The surface covered by this binder was largely helical: a nonpolar patch rich in leucine, methionine and aromatic side chains, edged by arginine, lysine and glutamate. It belongs to FliS, the flagellar secretion chaperone, here from Negativicutes. The binder was a nanobody, numbered sequentially along the chain shown. Every structure and every verdict on binding below came from computation; nothing was tested at the bench.

Target sequence: MVNAAAEAYKRQQIMTATPEALTLMLYNGALRFMSEGKEALEKKDYESANNSIIKAEKIITEFRVTLDFNYEISHQLLPLYNYVYDCLVQGNLASDTAKIDEAAGIIRELRDAWAQAMKKARAEKSGESLESAAPPMPEISTTPPPEGA

Starting nanobody: QVQLQESGGGLVQAGGSLRLSCAASGRTFGIYIMGWFRKAPGKEREFVAAIILFVEETYYADSVKGRFAFSRDNAKNTVYLQMNSLKPEDTAVYYCVAIRLLGAGGLGGTYERYWGQGTQVTVSS

The starting nanobody served as the first parent. In its model, the binder's I33, F37, F47, I52 and V55 covered the target's I14, M15, L22, M25 and L26, while its L101 and Y111 lay against P19. At the edge, the binder's E56, E57 and D62 formed salt bridges with the target's K55, R32 and R11. CDR3 crossed the target's F63, T66, Y71, Y81 and W114. Each mutant below was compared with the parent of the moment.

**Mutant 1: A104L and L107G**

These two CDR3 replacements left predicted affinity essentially unchanged, so the parent was retained. The parent's A104 touched only the target's F63; L104 also covered L22, T23, L26 and T66, and its backbone hydrogen-bonded to T66. At 107, leucine had packed against Y71, I73, W114 and M137, whereas glycine made only faint contact there. The likely reading is that nonpolar contact gained at one site offset that lost at the other.

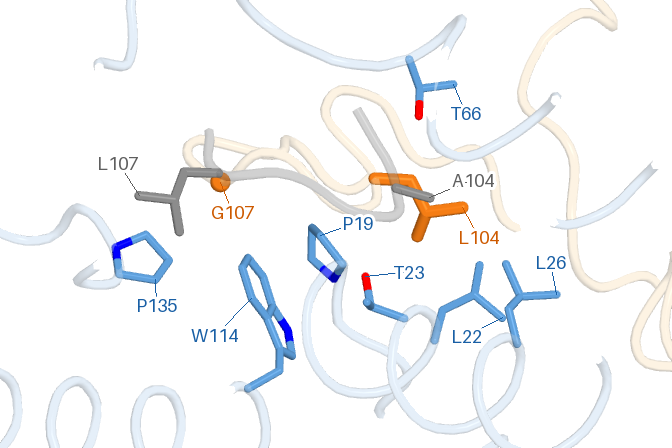
Close-up of A104L and L107G, with the old side chains gray, the new ones orange and target residues including L22, L26, T66 and W114 blue. Only one of the repeated predictions is pictured each time, with dashes for its possible hydrogen bonds; the discussion ignores those that don't recur across predictions.

**Mutant 2: G105K and G108S**

The predicted effect of this CDR3 pair was negative, and the parent stayed. G105 had offered a backbone hydrogen bond to the target's Y81, and G108 had grazed D68 and Y71. The mutant's model settled on no reliable placement, so its new contacts cannot be read. A long, charged lysine in place of glycine may have been hard to accommodate, but the pair was not separated.

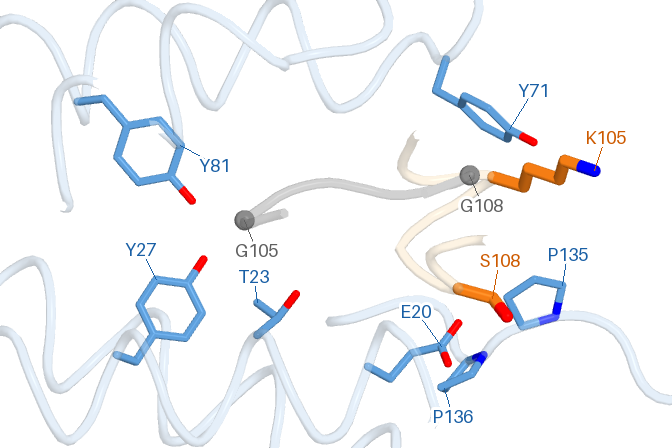
Close-up of G105K and G108S, with the mutant laid onto the parent's pose near the target's Y71 and Y81.

**Mutant 3: G30S**

This single CDR1 replacement was inferior to the parent by the score and was not kept. G30 had no steady contact with the target, and the serine mutant gave no dependable pose. The contacts therefore do not explain the loss.

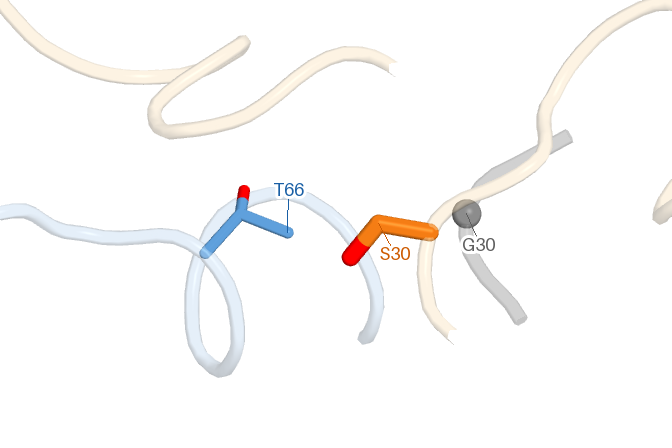
Close-up of G30S, with the target's T66 drawn.

**Mutant 4: V55H, A104L, G105I and R113Y**

Together, these replacements in CDR2 and CDR3 were predicted to diminish binding severely, and the parent was unchanged. The parent's V55 had packed on the target's L26 and G29, with its backbone hydrogen-bonded to R32; the R113 side chain had bonded to the backbone of M15. A104 had met F63, and G105 had bonded through its backbone to Y81. No trustworthy pose replaced these contacts. Exchanging R113 for tyrosine removed a positive charge, but with four changes at once none can be singled out.

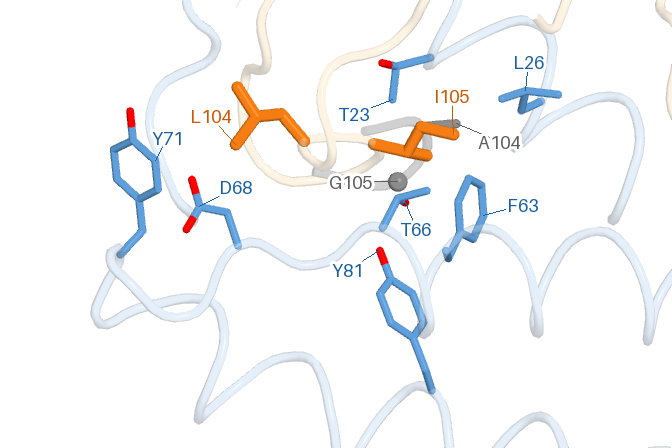
Close-up of G105I and A104L, with target residues including L26, F63, Y71 and Y81.

**Mutant 5: L101N and G106R**

Predicted affinity was lower with this CDR3 pair, and the parent remained. L101 had packed on the target's P19 and L22, while G106 had lightly touched L67, L77 and W114. The mutant's pose was too uncertain to show what replaced those contacts. Polar asparagine and charged arginine probably suited these mostly nonpolar surroundings poorly, though their separate effects are unknown.

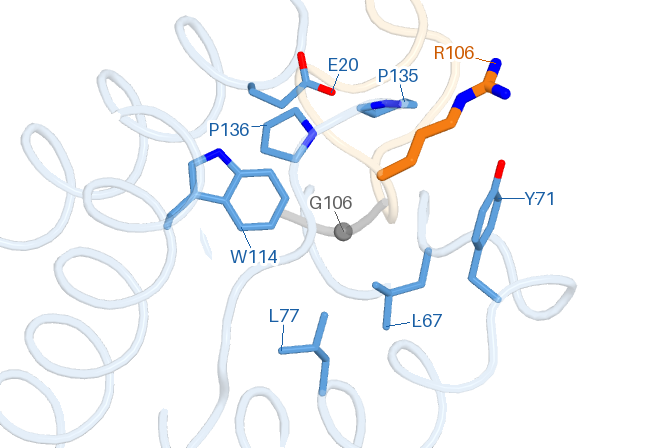
Close-up of G106R, with the mutant laid onto the parent's pose near the target's L67, L77 and W114.

**Mutant 6: G30S, I52F, L101Y and G108H**

This set was predicted to boost binding, and the mutant became the parent. S30, unfavorable alone in mutant 3, here hydrogen-bonded to the target's E62. F52 kept the packing on M25. Y101 retained L101's contacts with P19 and L22 and added side-chain hydrogen bonds to T23 and the backbone of P19; H108 packed on Y71. The binding pose also shifted, and I33 lost L22. Tyrosine's mix of aromatic and polar character may have helped at 101, but the gain belongs to the set.

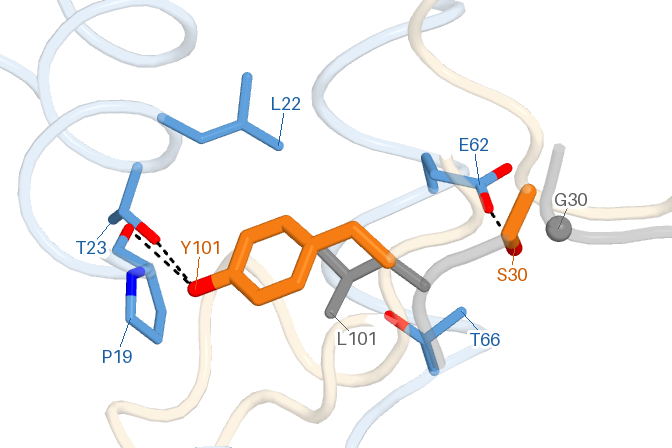
Close-up of L101Y and G30S, with the target's P19, L22, T23, E62 and T66.

**Mutant 7: Y32E and F52R**

By the score, this CDR1 and CDR2 pair was inferior, so mutant 6 remained the parent. Y32 had packed on the target's L22, L26 and E62; E32 kept only L26. R52 still packed on M25, as F52 had. One plausible cause is charge: E32 brought a negative side chain close to the target's E62. The share due to R52 was not isolated.

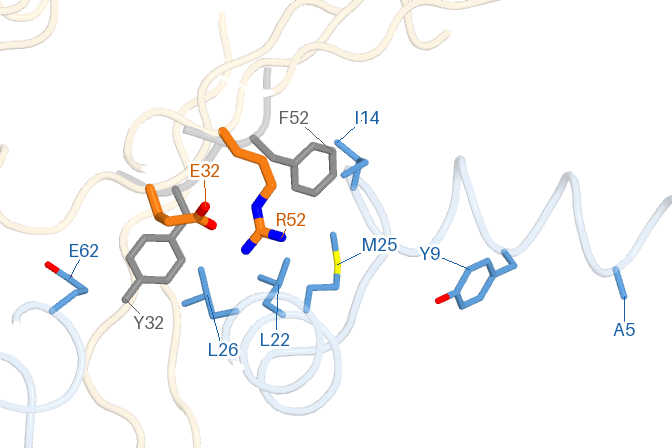
Close-up of F52R and Y32E, with target residues including L22, M25, L26 and E62.

**Mutant 8: F54L and G105S**

The modelled interaction got stronger, and both replacements were carried forward. In CDR2, F54 had packed on the target's I59 and E62; L54 kept E62 and exchanged I59 for L26. In CDR3, S105 gave up the glycine's backbone hydrogen bond to Y81 and packed on L67. Y111 gained T18, while Y101 lost L22. Nonpolar L54 probably suited L26, but the benefit cannot be divided between the two sites.

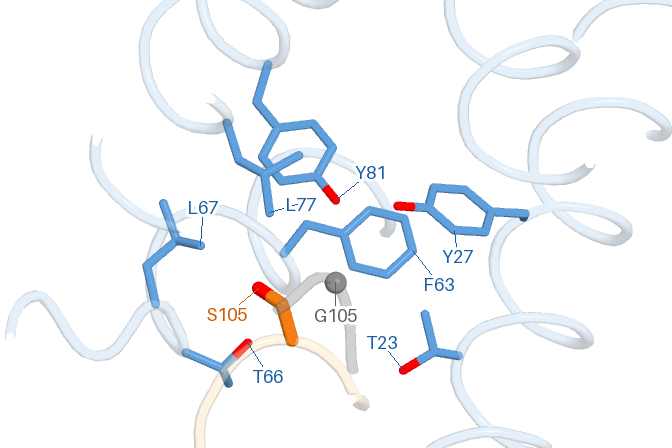
Close-up of G105S, with target residues including F63, T66, L67 and Y81.

**Mutant 9: V55L and A104I**

This pair, in CDR2 and CDR3, was superior by the score and replaced the parent. L55 kept V55's packing on the target's L26 and G29 and reached M25, but lost the backbone hydrogen bond to R32. A104 had only brushed T66; I104 packed on F63 and T66, with its backbone bonded to T23. As the pose shifted, Y101 gained A17 and regained L22, while S30 lost E62. Larger nonpolar side chains at both sites plausibly covered more of the target's nonpolar surface.

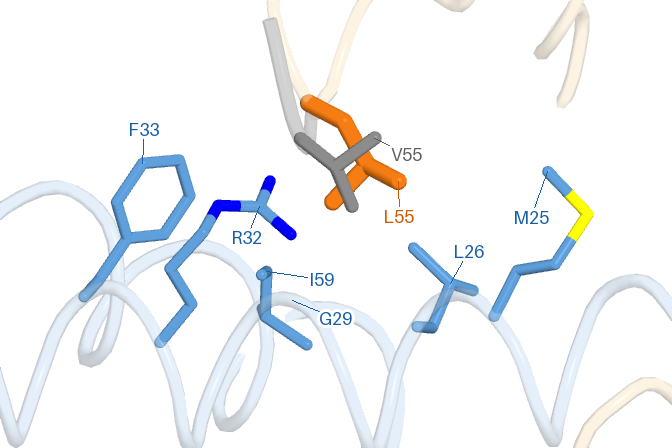
Close-up of V55L, with target residues including M25, L26, G29 and R32.

**Mutant 10: G109Y**

Predicted affinity was lower with this lone CDR3 replacement, and mutant 9 stayed the parent. G109 had merely skimmed the target's P19, whereas Y109 packed on it. Yet the pose moved, and S105 lost its side-chain hydrogen bonds to T66 and the backbone of F63. The bulk of tyrosine may have disturbed its neighbors more than its own contact repaid.

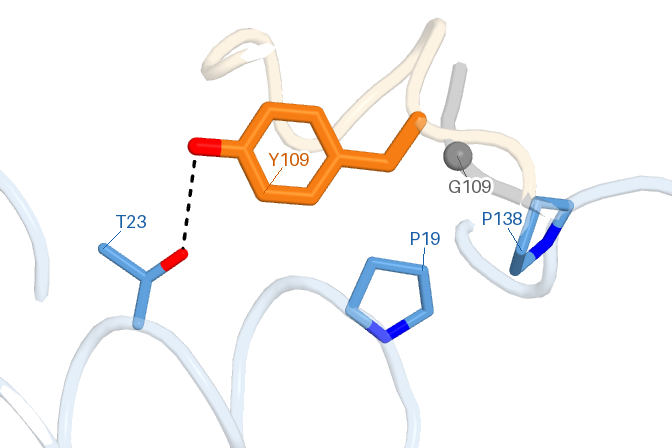
Close-up of G109Y, with the target's P19, T23 and P138.

**Mutant 11: V97L and L107V**

The predicted effect was strongly negative for this CDR3 pair, and the parent held. V97 had packed on the target's M15, but L97 only grazed I14. L107 had covered W114 and A117; V107 met I73, L77 and W114 instead. In the shifted pose, I99 also lost M15 and L55 lost M25, although Y101 regained T23. Weaker nonpolar cover of M15 is a likely contributor, with neither replacement tested alone.

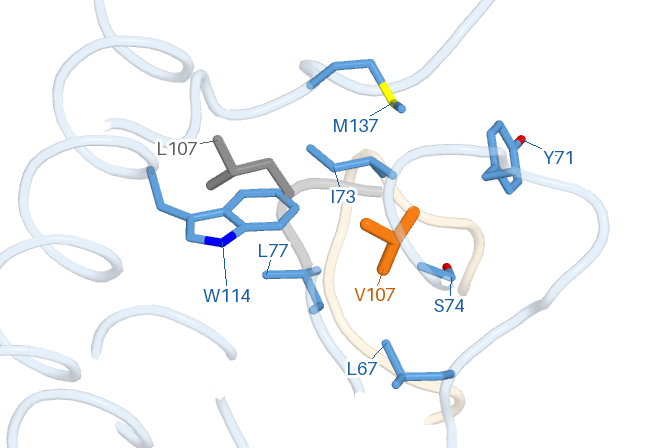
Close-up of L107V, with the old binder laid onto the new pose near target residues including I73, L77 and W114.

**Mutant 12: S105N**

This single CDR3 replacement was predicted to boost binding, and the mutant became the parent. S105 had packed on the target's L67 and hydrogen-bonded through its side chain to T66 and the backbone of F63. N105 kept all of these and added a bond to Y81, while F52 lost I14. The longer polar side chain of asparagine probably allowed the extra bond.

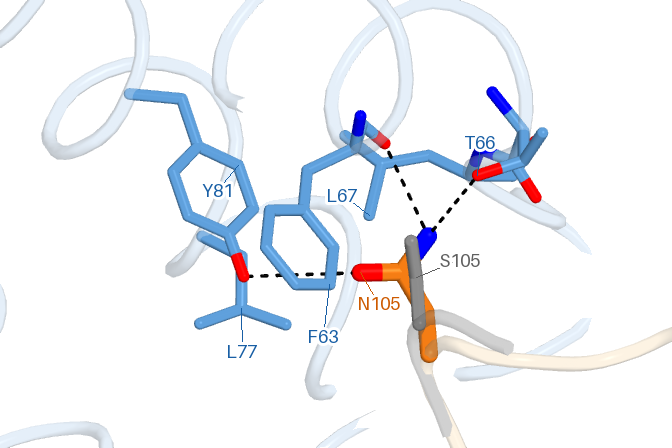
Close-up of S105N, with the target's F63, T66, L67, L77 and Y81.

**Mutant 13: I33E and I104F**

The modelled interaction became far weaker with these CDR1 and CDR3 replacements, and mutant 12 was retained. I33 had packed on the target's I14, M15 and L22; E33 kept M15, adding a side-chain hydrogen bond to its backbone, but lost the other two. F104 touched more residues than I104, including P19 and L26, yet lost the backbone bond to T23. The negative charge of E33 on a nonpolar patch is a reasonable suspect, though F104 was not tested separately.

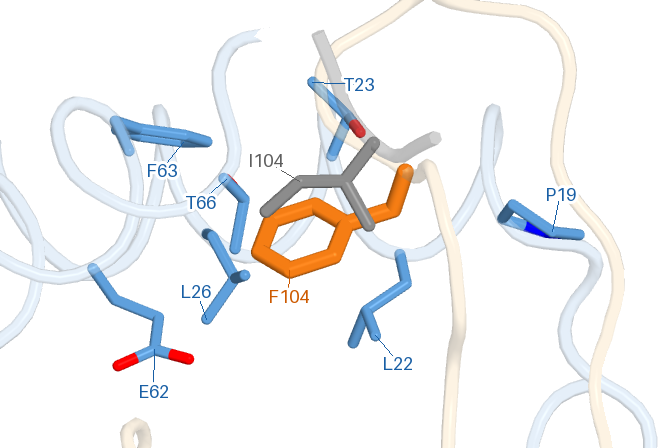
Close-up of I104F, with target residues including P19, T23, L26, F63 and T66.

**Mutant 14: G109Y**

Tried again, now beside N105, this replacement was again predicted to diminish binding, and the parent stayed. Y109 packed on the target's P19, E20 and M118, where G109 had only brushed P19. In the shifted pose, I33 lost L22, Y101 lost A17 and L107 lost W114. As before, the large side chain may have cost more contact nearby than it supplied.

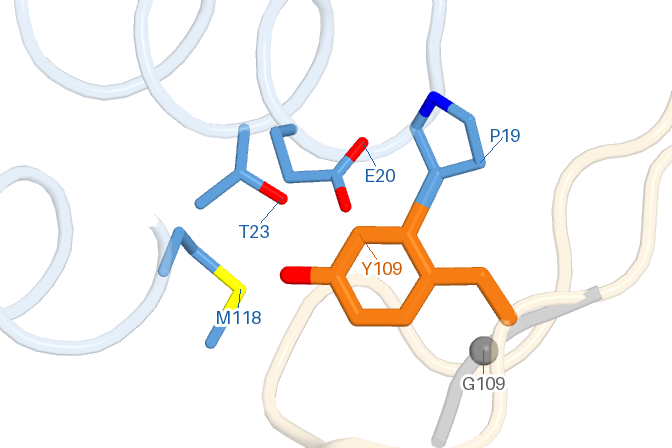
Close-up of G109Y, with the target's P19, E20, T23 and M118.

**Mutant 15: Y32I, L54F, I104Y and N105S**

This set was far inferior to the parent by the score and was not adopted. Y32 had packed on the target's L22, L26 and E62 and hydrogen-bonded to E62; I32 had no steady contact. F54 returned to I59 and lost L26. Y104 merely brushed T66, L67 and L77, and S105 lost the hydrogen bonds made by N105. Loss of polar contacts at 32 and 105 probably contributed, but the four effects cannot be separated.

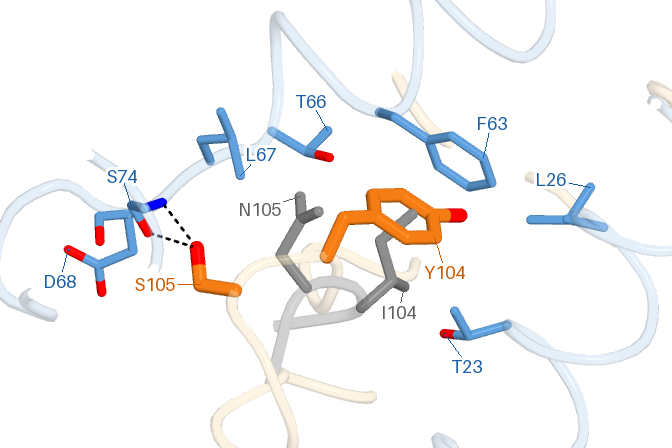
Close-up of I104Y and N105S, with target residues including T23, F63, T66 and L67.

**The resulting nanobody**

Mutant 12 was the overall best, with predicted affinity far higher than that of the starting nanobody and a confidently modelled interface.

Final nanobody: QVQLQESGGGLVQAGGSLRLSCAASGRTFSIYIMGWFRKAPGKEREFVAAIFLLLEETYYADSVKGRFAFSRDNAKNTVYLQMNSLKPEDTAVYYCVAIRYLGINGLHGTYERYWGQGTQVTVSS

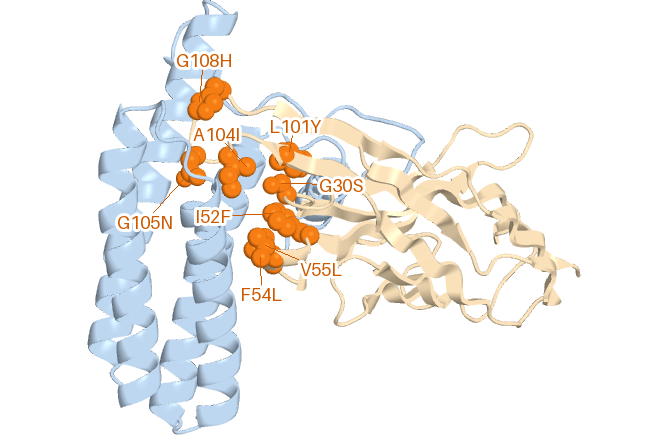
The whole final complex, with the target pale blue, the binder pale orange and the side chains that differ from the start shown as orange spheres.

**What this surface favored**

The predictions favored nonpolar side chains over the target's I14, M15, L22, M25 and L26. In the best design, the binder's I33, F37, F47, F52, L54, L55, V97 and I99 filled this role. Charge at 33 or 52 appeared only in losing pairs, so avoiding it there is sensible but not proven. Y32 combined packing with a hydrogen bond to the target's E62, and both mutants that replaced it scored worse, always alongside other changes.

In CDR3, Y101 served P19, L22 and the backbone of A17, while L107 covered E20, W114 and A117. Position 104 favored isoleucine in the winning pair; larger aromatics there appeared only in losing sets, and more contacts did not guarantee a better score. The clearest lessons came from single replacements: asparagine surpassed serine at 105, where it bonded to T66, Y81 and the backbone of F63, and glycine surpassed tyrosine at 109 in two different parents. S30 depended on context, losing alone but belonging to a winning set.

At the edge, the predictions paired the binder's E56, E57 and D62 with the target's K55, R32 and R11. Those acids were never varied, so keeping them is a reasonable inference from charge. The binder's K65 sat near the target's R11, a like-charge pairing best avoided in principle, though no replacement tested it.